# Antibody Fv replacements against a tetratricopeptide repeat protein

The antibody Fv covered a largely helical surface of a tetratricopeptide repeat protein from Gammaproteobacteria, where tyrosines, a tryptophan and aliphatic side chains lay among charged residues. All structures and binding outcomes described here were computed, and none was measured.

Target sequence: MNKPLRQWLLAQASYYMEYLQPRKSIALLEAVKRFEPKNPDVYRMLSYAYLQIDRPEDSIKAADTFLQYAKPGMDTRAIKWIKGRALLKKRKKAAVK

Starting Fv: VH: QVQLVQSGAEVKKPGASVKVSCKASGYDFFDHLIHWVRQAPGQGLEWMGYIIPLLDVTNYHQNFKDRVTMTRDTSISTAYMELSRLRSDDTAVYYCARALTPSRGGHAFDPWGQGTTVTVSS VL: DIVMSQSPSSLSASVGDRVTITCKSSQSLVKNPNGKKALAWYQQKPGKSPKLLIYWVSNRASGVPDRFSGSGSGTDFTLTISSLQPEDFATYYCQQYGVTVTFGQGTKLEIK

Structure prediction before any mutation:
Amino acid sequence: MNKPLRQWLLAQASYYMEYLQPRKSIALLEAVKRFEPKNPDVYRMLSYAYLQIDRPEDSIKAADTFLQYAKPGMDTRAIKWIKGRALLKKRKKAAVK
Amino acid sequence: QVQLVQSGAEVKKPGASVKVSCKASGYDFFDHLIHWVRQAPGQGLEWMGYIIPLLDVTNYHQNFKDRVTMTRDTSISTAYMELSRLRSDDTAVYYCARALTPSRGGHAFDPWGQGTTVTVSS
Amino acid sequence: DIVMSQSPSSLSASVGDRVTITCKSSQSLVKNPNGKKALAWYQQKPGKSPKLLIYWVSNRASGVPDRFSGSGSGTDFTLTISSLQPEDFATYYCQQYGVTVTFGQGTKLEIK
Repeated sequence: MNKPLRQWLLAQASYYMEYLQPRKSIALLEAVKRFEPKNPDVYRMLSYAYLQIDRPEDSIKAADTFLQYAKPGMDTRAIKWIKGRALLKKRKKAAVK
Repeated sequence: QVQLVQSGAEVKKPGASVKVSCKASGYDFFDHLIHWVRQAPGQGLEWMGYIIPLLDVTNYHQNFKDRVTMTRDTSISTAYMELSRLRSDDTAVYYCARALTPSRGGHAFDPWGQGTTVTVSS
Repeated sequence: DIVMSQSPSSLSASVGDRVTITCKSSQSLVKNPNGKKALAWYQQKPGKSPKLLIYWVSNRASGVPDRFSGSGSGTDFTLTISSLQPEDFATYYCQQYGVTVTFGQGTKLEIK
């Protein structure tokens, strides 16, 4: 996938998340993932999108995949923030039951 | 209190670049977008674009797309706007502003930084 | 881009007056799930950064006096100051914040 097309698709995915359409965002990101299955940026966005639709296990899985593909020295503050929020949401859902 | 504190005034020659910083405090840097807006002397507000600090994703207005770069440093809760190939009509006050999230009122801006005056003259 | 047209461009008024500023969008604005359109109003005093007054058409921002109110339907939006105070003389901007962001050209409110 060429760099201008990837950047455009990631920007569109961000717009969908901002306008409360995270399911459309996930659809775009899954398409990008097929062409770039080791791109950490895709997994950071997926992790956040799954958190937005109250799917914390899928959010955690995407966060762990980000960490698998992140290169040494890459900033992990954002993905750890997302994963922490997902873990808390998972605990809250378990406590309700 | 929620604050955005910007770097100081800059005087530049045409063809140079400027990089303005915007340090956020009093809130979780990952919860909100940062927008950049400029205002030429005696003129209205002109939107330049935004960055999503959580995702490192940017969206630039078409008029700036080939000259602007927006970045952030998550370790110091700071956003940056760099404008290259400066012209005299880039003389303006440059503001950063925090967007409200979509879940709390969308992209209305609160607060704004104090502004950074950039003067471009030969 | 969505064009936001403000009227009047300038306005002279006295303390205590009721003031209405209008803003018209060139097309329908994005809505939130509650059906409120993505429109805000800002106040800017000389040498200062803008201050948020109203968002989602009619929601007053924290600390904004209740003499400021917003309304609108279709593409027509208004900011109303019910009883003008000395500190309200400023320039006012409307903003749409849908897919992109655009501001109105501003309305300068001056003391008569």

Numbering runs sequentially along each chain, and antibody residues are marked heavy or light. Each mutant was made from the incumbent, the best design up to that point, and compared with it.

## Heavy F30M + light G98R

Heavy Phe30, in CDR-H1, rested against target Arg77, Ala78 and Trp81, while light Gly98, in CDR-L3, made a backbone hydrogen bond to target Tyr19. The mutant was predicted to lose much of its affinity. It could not be placed reliably on the target, and neither replacement could be blamed alone.

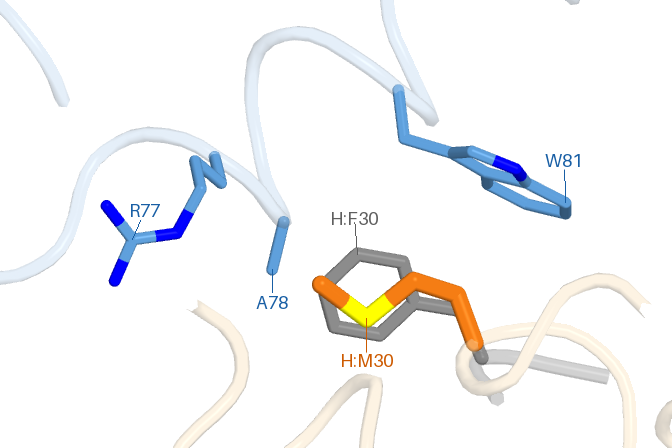
Heavy F30M beside target Arg77, Ala78 and Trp81, with the old side chain gray, the new one orange and target residues blue. The close-ups each come from a single predicted structure, whose polar contacts are dashed; the discussion ignores those that don't recur across predictions.

## Heavy D28L + F30W

Heavy Asp28 lay against target Trp81 and hydrogen-bonded to it, and heavy Phe30 touched the same tryptophan. The takeaway for this pair was that predicted binding deteriorated sharply. No dependable pose emerged. A lost polar contact or an oversized ring may have been responsible.

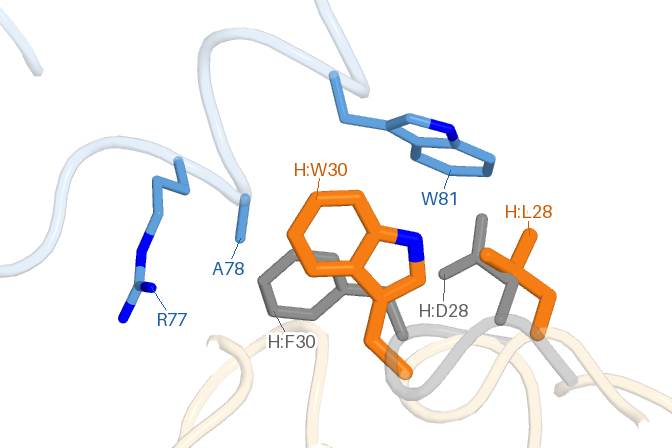
Heavy D28L + F30W with target Arg77, Ala78 and Trp81.

## Heavy L55Q + D56W

In CDR-H2, heavy Leu55 nestled against target Arg44, Met45 and Tyr48, with a backbone hydrogen bond to the arginine, which heavy Asp56 only grazed. Under these replacements, modelled binding was far worse. The complex was too uncertain to read, though glutamine plausibly suited this largely nonpolar spot less well than leucine.

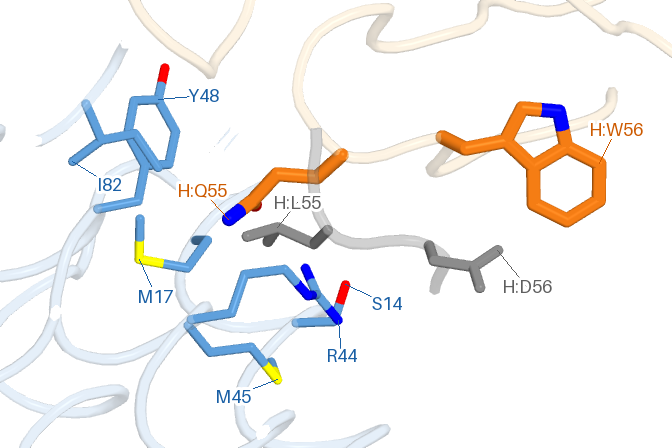
Heavy L55Q + D56W near target Arg44, Met45 and Tyr48.

## Heavy L54E + T58Y

Heavy Leu54, also in CDR-H2, sat among target Tyr48, Ala78, Trp81 and Ile82, whereas heavy Thr58 just reached target Ala11. This mutant was expected to lose a great deal of affinity. Its contacts could not be assigned. Burying a carboxylate among hydrophobic groups is usually costly, but the bulky tyrosine may also have interfered.

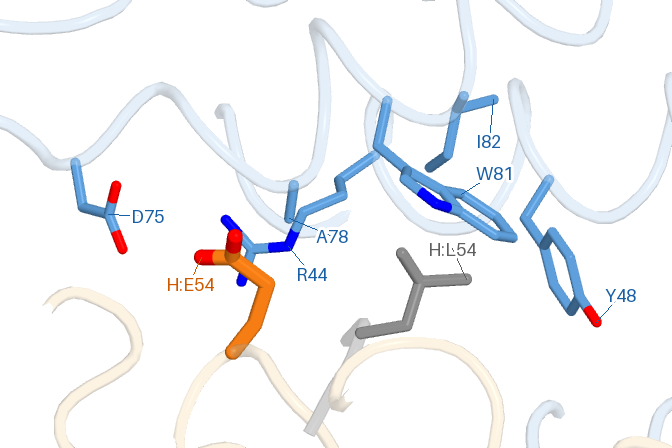
Heavy L54E laid onto the incumbent's pose, among target Tyr48, Ala78, Trp81 and Ile82.

## Heavy Y50W + L55R

Heavy Tyr50, in CDR-H2, leaned on target Tyr15 and Glu18, and heavy Leu55 on target Arg44, Met45 and Tyr48. The computed verdict was that binding deteriorated severely. No trustworthy arrangement was found. Both replacements added bulk, and the new arginine might have been repelled by target Arg44.

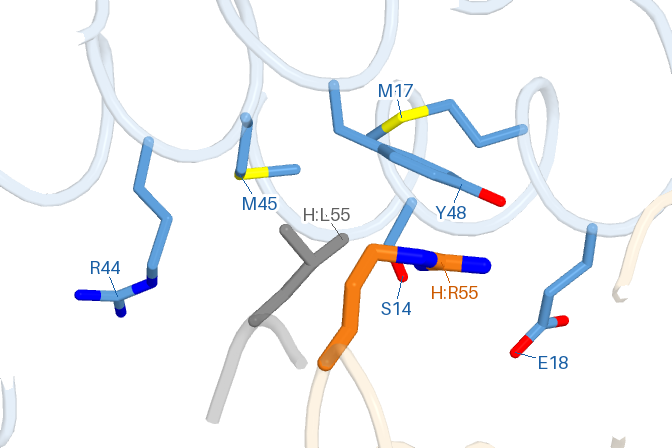
Heavy L55R with target Met17, Arg44, Met45 and Tyr48.

## Heavy Y50F + L54V

This pair removed the hydroxyl from heavy Tyr50, beside target Tyr15 and Glu18, and shortened heavy Leu54 in its pocket by target Trp81. With both in place, predicted binding was worse.

The valine kept the leucine's partners and the phenylalanine retained only target Glu18, but the pose shifted. Heavy Ile52 now met target Tyr48, and heavy Val57 and Asn59 engaged target Glu18. Hydrogen bonds from heavy Leu55 to target Arg44 and from heavy Thr74 to target Asp75 disappeared. The new contacts apparently did not make up for those lost.

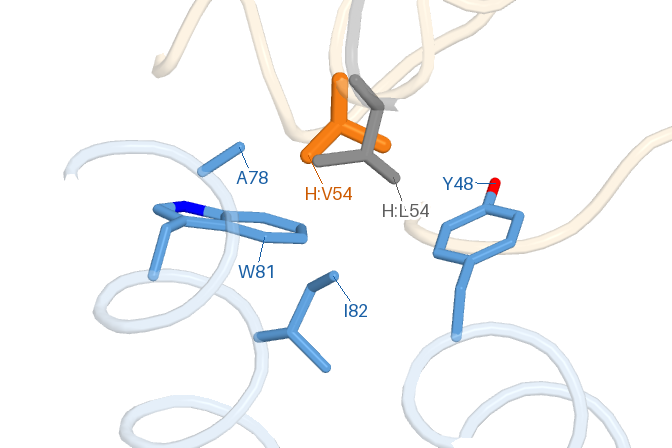
Heavy L54V among target Tyr48, Ala78, Trp81 and Ile82.

## Light V30N + V99G

Light Val30, in CDR-L1, touched target Tyr19, and light Val99, in CDR-L3, touched target Tyr15. The mutant was predicted to gain affinity and became the incumbent. Light Asn30 had no stable partner on the target, while light Gly99 formed a backbone hydrogen bond to target Tyr19. Glycine's flexibility may have allowed that approach, although neither replacement was tested alone.

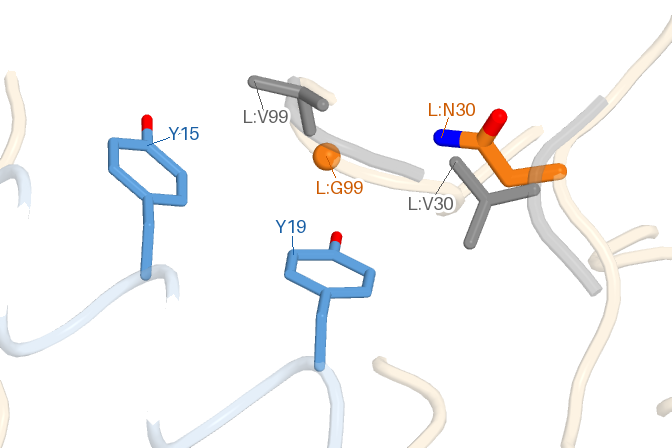
Light V30N + V99G with target Tyr15 and Tyr19.

## Heavy D56N

Heavy Asp56 made only glancing contact with target Arg44. The upshot for its neutral counterpart was that modelled binding held about steady, and the incumbent stayed. Asparagine brushed the same arginine, suggesting that the negative charge had contributed little.

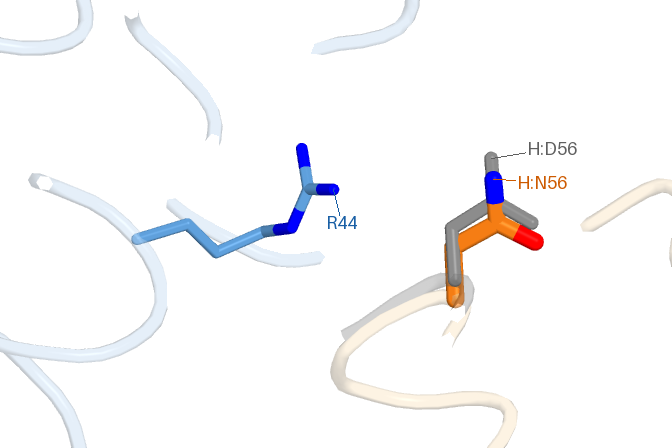
Heavy D56N beside target Arg44.

## Heavy Y50N + L55I

In the incumbent, heavy Tyr50 only skimmed target Ser14, while heavy Leu55 still engaged target Arg44, Met45 and Tyr48. Under this pair, computed binding was far worse. There was no reliable pose to inspect. Isoleucine branches closer to the backbone and may have fitted poorly, but losing the aromatic ring could equally have mattered.

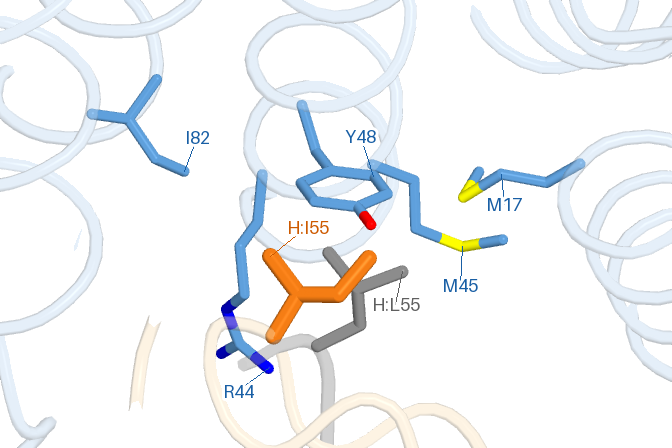
Heavy L55I near target Met17, Arg44, Met45 and Tyr48.

## Heavy F30M + L54F

Heavy Phe30 and Leu54 both pressed against target Ala78 and Trp81. The mutant was expected to suffer a large loss of affinity. Its placement was uncertain. One reading is that this shared patch could not accommodate losing a ring at one position and gaining one at the other.

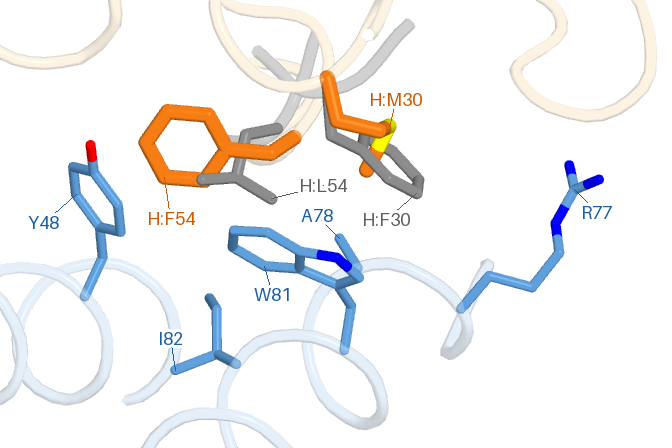
Heavy F30M + L54F with target Tyr48, Arg77, Ala78, Trp81 and Ile82.

## Heavy R104W

Heavy Arg104, in CDR-H3, lay against Leu20 in a target loop. The takeaway here was that predicted binding deteriorated greatly. No credible complex was available to explain why. Tryptophan might seem a natural partner for leucine, but its rigid ring perhaps could not fit where a flexible, charged chain had.

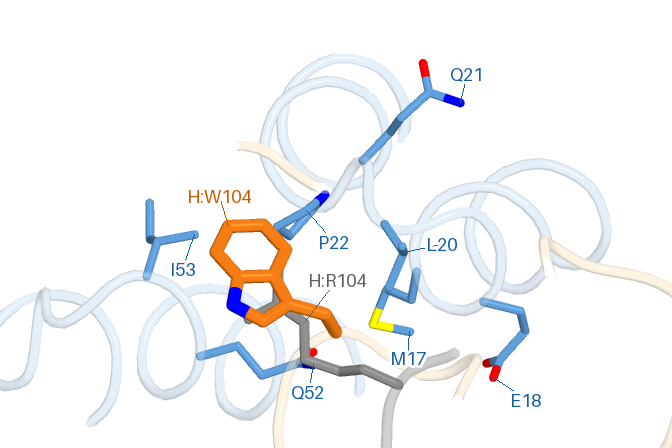
Heavy R104W near target Leu20, Gln21 and Pro22.

## Heavy I52N + light K31F

Heavy Ile52, in CDR-H2, scarcely reached target Ser14 and Glu18, and light Lys31, in CDR-L1, had no persistent target contact. Under these replacements, modelled binding was better, and both were carried forward.

Heavy Asn52 hydrogen-bonded to target Glu18, and light Phe31 settled against target Tyr19 and Leu20. Heavy Tyr50 also gained packing and a hydrogen bond with target Glu18, and heavy Val57 met target Ala11. An amide facing a carboxylate and a ring facing nonpolar surface both made chemical sense, so either or both may have helped.

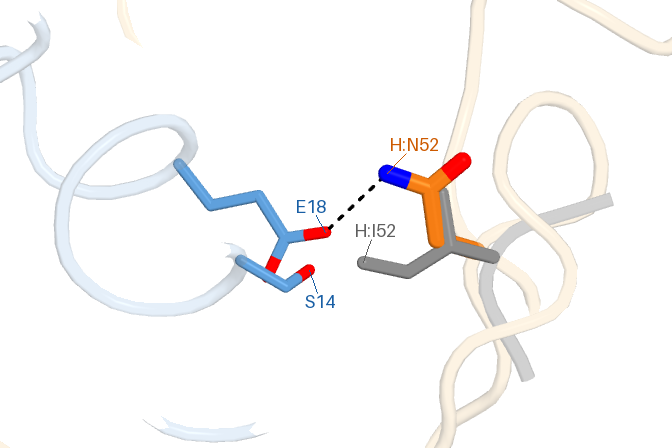
Heavy I52N beside target Ser14 and Glu18.

## Heavy F30V

Heavy Phe30 still spanned target Arg77, Ala78 and Trp81. The valine mutant was predicted to lose much of the incumbent's affinity. Valine reached only the tryptophan. Elsewhere, heavy-chain contacts with target Ala11, Tyr19 and Leu20 lapsed, although light Thr100 gained a backbone hydrogen bond to target Tyr19. This single replacement suggested that the phenyl ring's reach helped seat the wider interface.

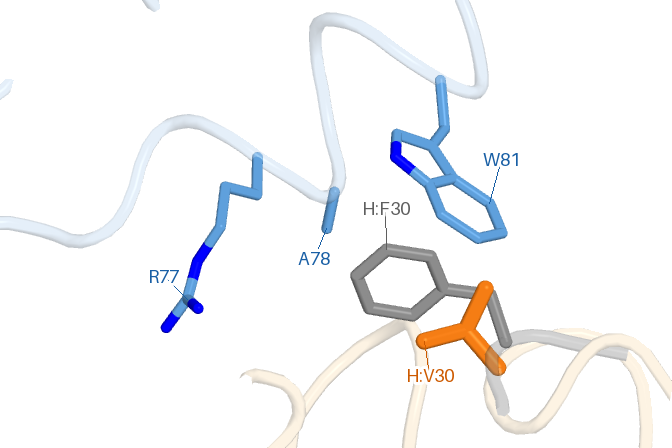
Heavy F30V with target Arg77, Ala78 and Trp81.

## Heavy L54Q + P102R

Heavy Leu54 occupied its hydrophobic pocket, and heavy Pro102, in CDR-H3, touched target Glu18 and Leu20. The computed result was that binding deteriorated steeply. Glutamine kept the pocket contacts except target Ala78, while arginine lay against target Tyr48 and hydrogen-bonded to it. Heavy Tyr50 lost its hold on target Glu18. The new bond probably could not offset a polar group in the pocket and the disruption around the glutamate.

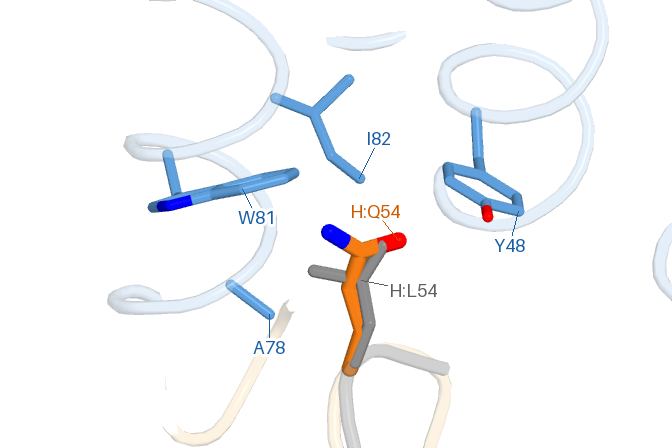
Heavy L54Q among target Tyr48, Ala78, Trp81 and Ile82.

## Heavy T58A

Heavy Thr58 sat at the margin of the interface, just brushing target Ala11. With alanine there, predicted binding was better, and this mutant became the incumbent.

The alanine's own contact was just as faint and did not explain the gain. Heavy Asn52 and His107 gained packing against target Glu18, and the histidine hydrogen-bonded to its backbone. Meanwhile, heavy Arg72 lost a salt bridge with target Asp75, and light Gly99 lost its bond to target Tyr19. The smaller side chain may have acted indirectly by letting the loops resettle.

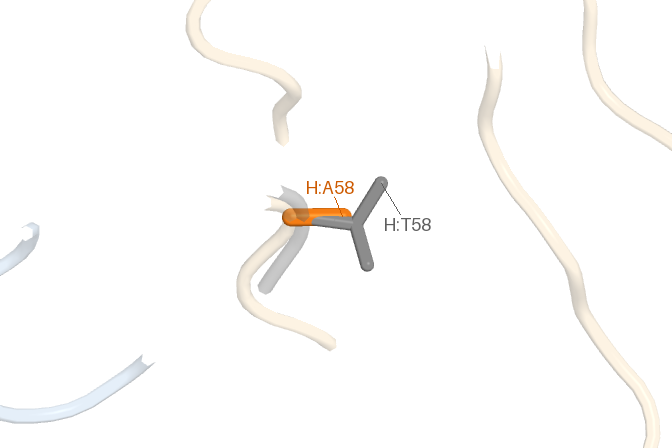
Heavy T58A, with no target residue close enough to be drawn.

## Heavy N52L + D56Q

Heavy Asn52 lay against target Glu18 and hydrogen-bonded to it, while heavy Asp56 grazed target Arg44. The mutant was expected to lose a large share of its affinity. Leucine still touched the glutamate but could not bond to it, and glutamine had no lasting contact. Heavy Tyr50 also let go of target Glu18, and heavy Leu55 of target Met17, though light Gly99 regained its bond. Depriving the carboxylate of donors seemed the likeliest cause, but the pair did not isolate it.

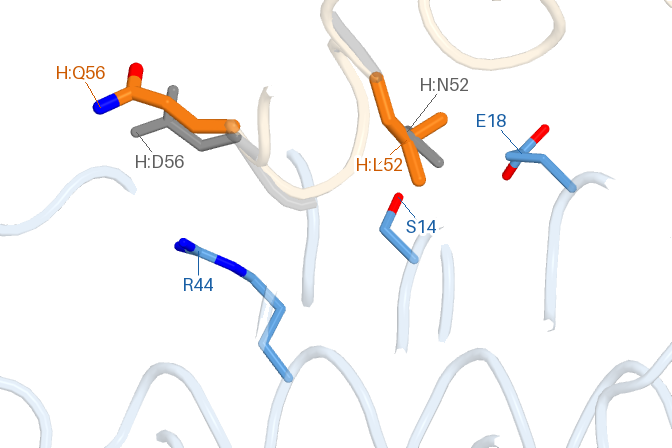
Heavy N52L + D56Q with target Ser14, Glu18 and Arg44.

## Light N30G + F31Y

Light Asn30 had no settled target contact, and light Phe31 covered target Tyr19 and Leu20. The takeaway was that modelled binding held roughly steady, so the incumbent remained. Tyrosine covered the same residues, suggesting that either ring would serve. A backbone hydrogen bond to target Tyr19 passed from light Thr100 to light Gly99, and heavy Asp31 lost its salt bridge with target Arg85.

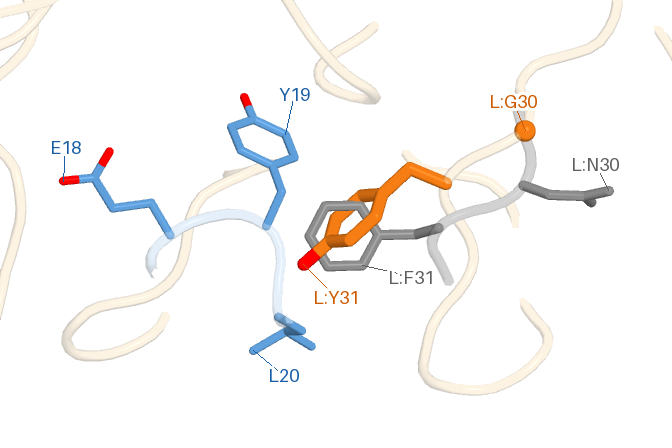
Light N30G + F31Y near target Glu18, Tyr19 and Leu20.

## Heavy D28N

Heavy Asp28 touched and hydrogen-bonded to target Trp81 and formed a salt bridge with target Arg85. Under this replacement, predicted binding was essentially unaffected, and the incumbent was kept. Asparagine only skimmed the tryptophan, and heavy Asn52 lost its packing against target Glu18. The contacts did not explain why these losses cost so little.

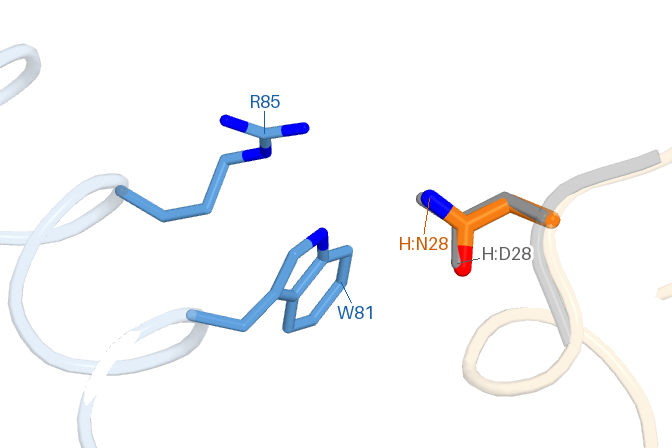
Heavy D28N beside target Trp81 and Arg85.

## Heavy I52N + T58A with light V30N + K31F + V99G

The best design overall combined these replacements. Its predicted binding was far better than that of the starting Fv, and its interface was modelled with confidence.

Final Fv: VH: QVQLVQSGAEVKKPGASVKVSCKASGYDFFDHLIHWVRQAPGQGLEWMGYINPLLDVANYHQNFKDRVTMTRDTSISTAYMELSRLRSDDTAVYYCARALTPSRGGHAFDPWGQGTTVTVSS VL: DIVMSQSPSSLSASVGDRVTITCKSSQSLNFNPNGKKALAWYQQKPGKSPKLLIYWVSNRASGVPDRFSGSGSGTDFTLTISSLQPEDFATYYCQQYGGTVTFGQGTKLEIK

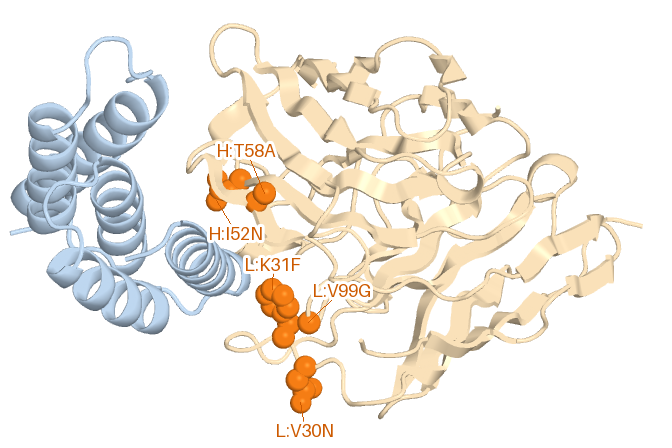
The whole final complex, with the target pale blue, the binder pale orange and side chains that differ from the start as orange spheres.

## What the predictions favored

The predictions favored a closely fitted hydrophobic core: heavy Phe30 across target Arg77, Ala78 and Trp81, heavy Leu54 among target Tyr48, Ala78, Trp81 and Ile82, and heavy Leu55 against target Met17, Arg44, Met45 and Tyr48. Every mutant altering one of these fared worse, although only the phenylalanine was replaced alone.

Around target Glu18, they favored hydrogen-bond donors, supplied by heavy Tyr50, Asn52 and His107. Target Tyr19 and Leu20 suited an aromatic ring at light position 31, with a backbone hydrogen bond from CDR-L3 to the tyrosine. Small residues also featured, with alanine helping on its own at heavy position 58 and glycine at light position 99 arriving in a favorable pair. Heavy Asp28 and Asp56 each tolerated asparagine.

The models argued against shrinking heavy Phe30 and against tryptophan at heavy position 104. Less directly, through paired replacements, they also disfavored polar, charged or reshaped side chains at heavy positions 54 and 55, and the removal of donors facing target Glu18.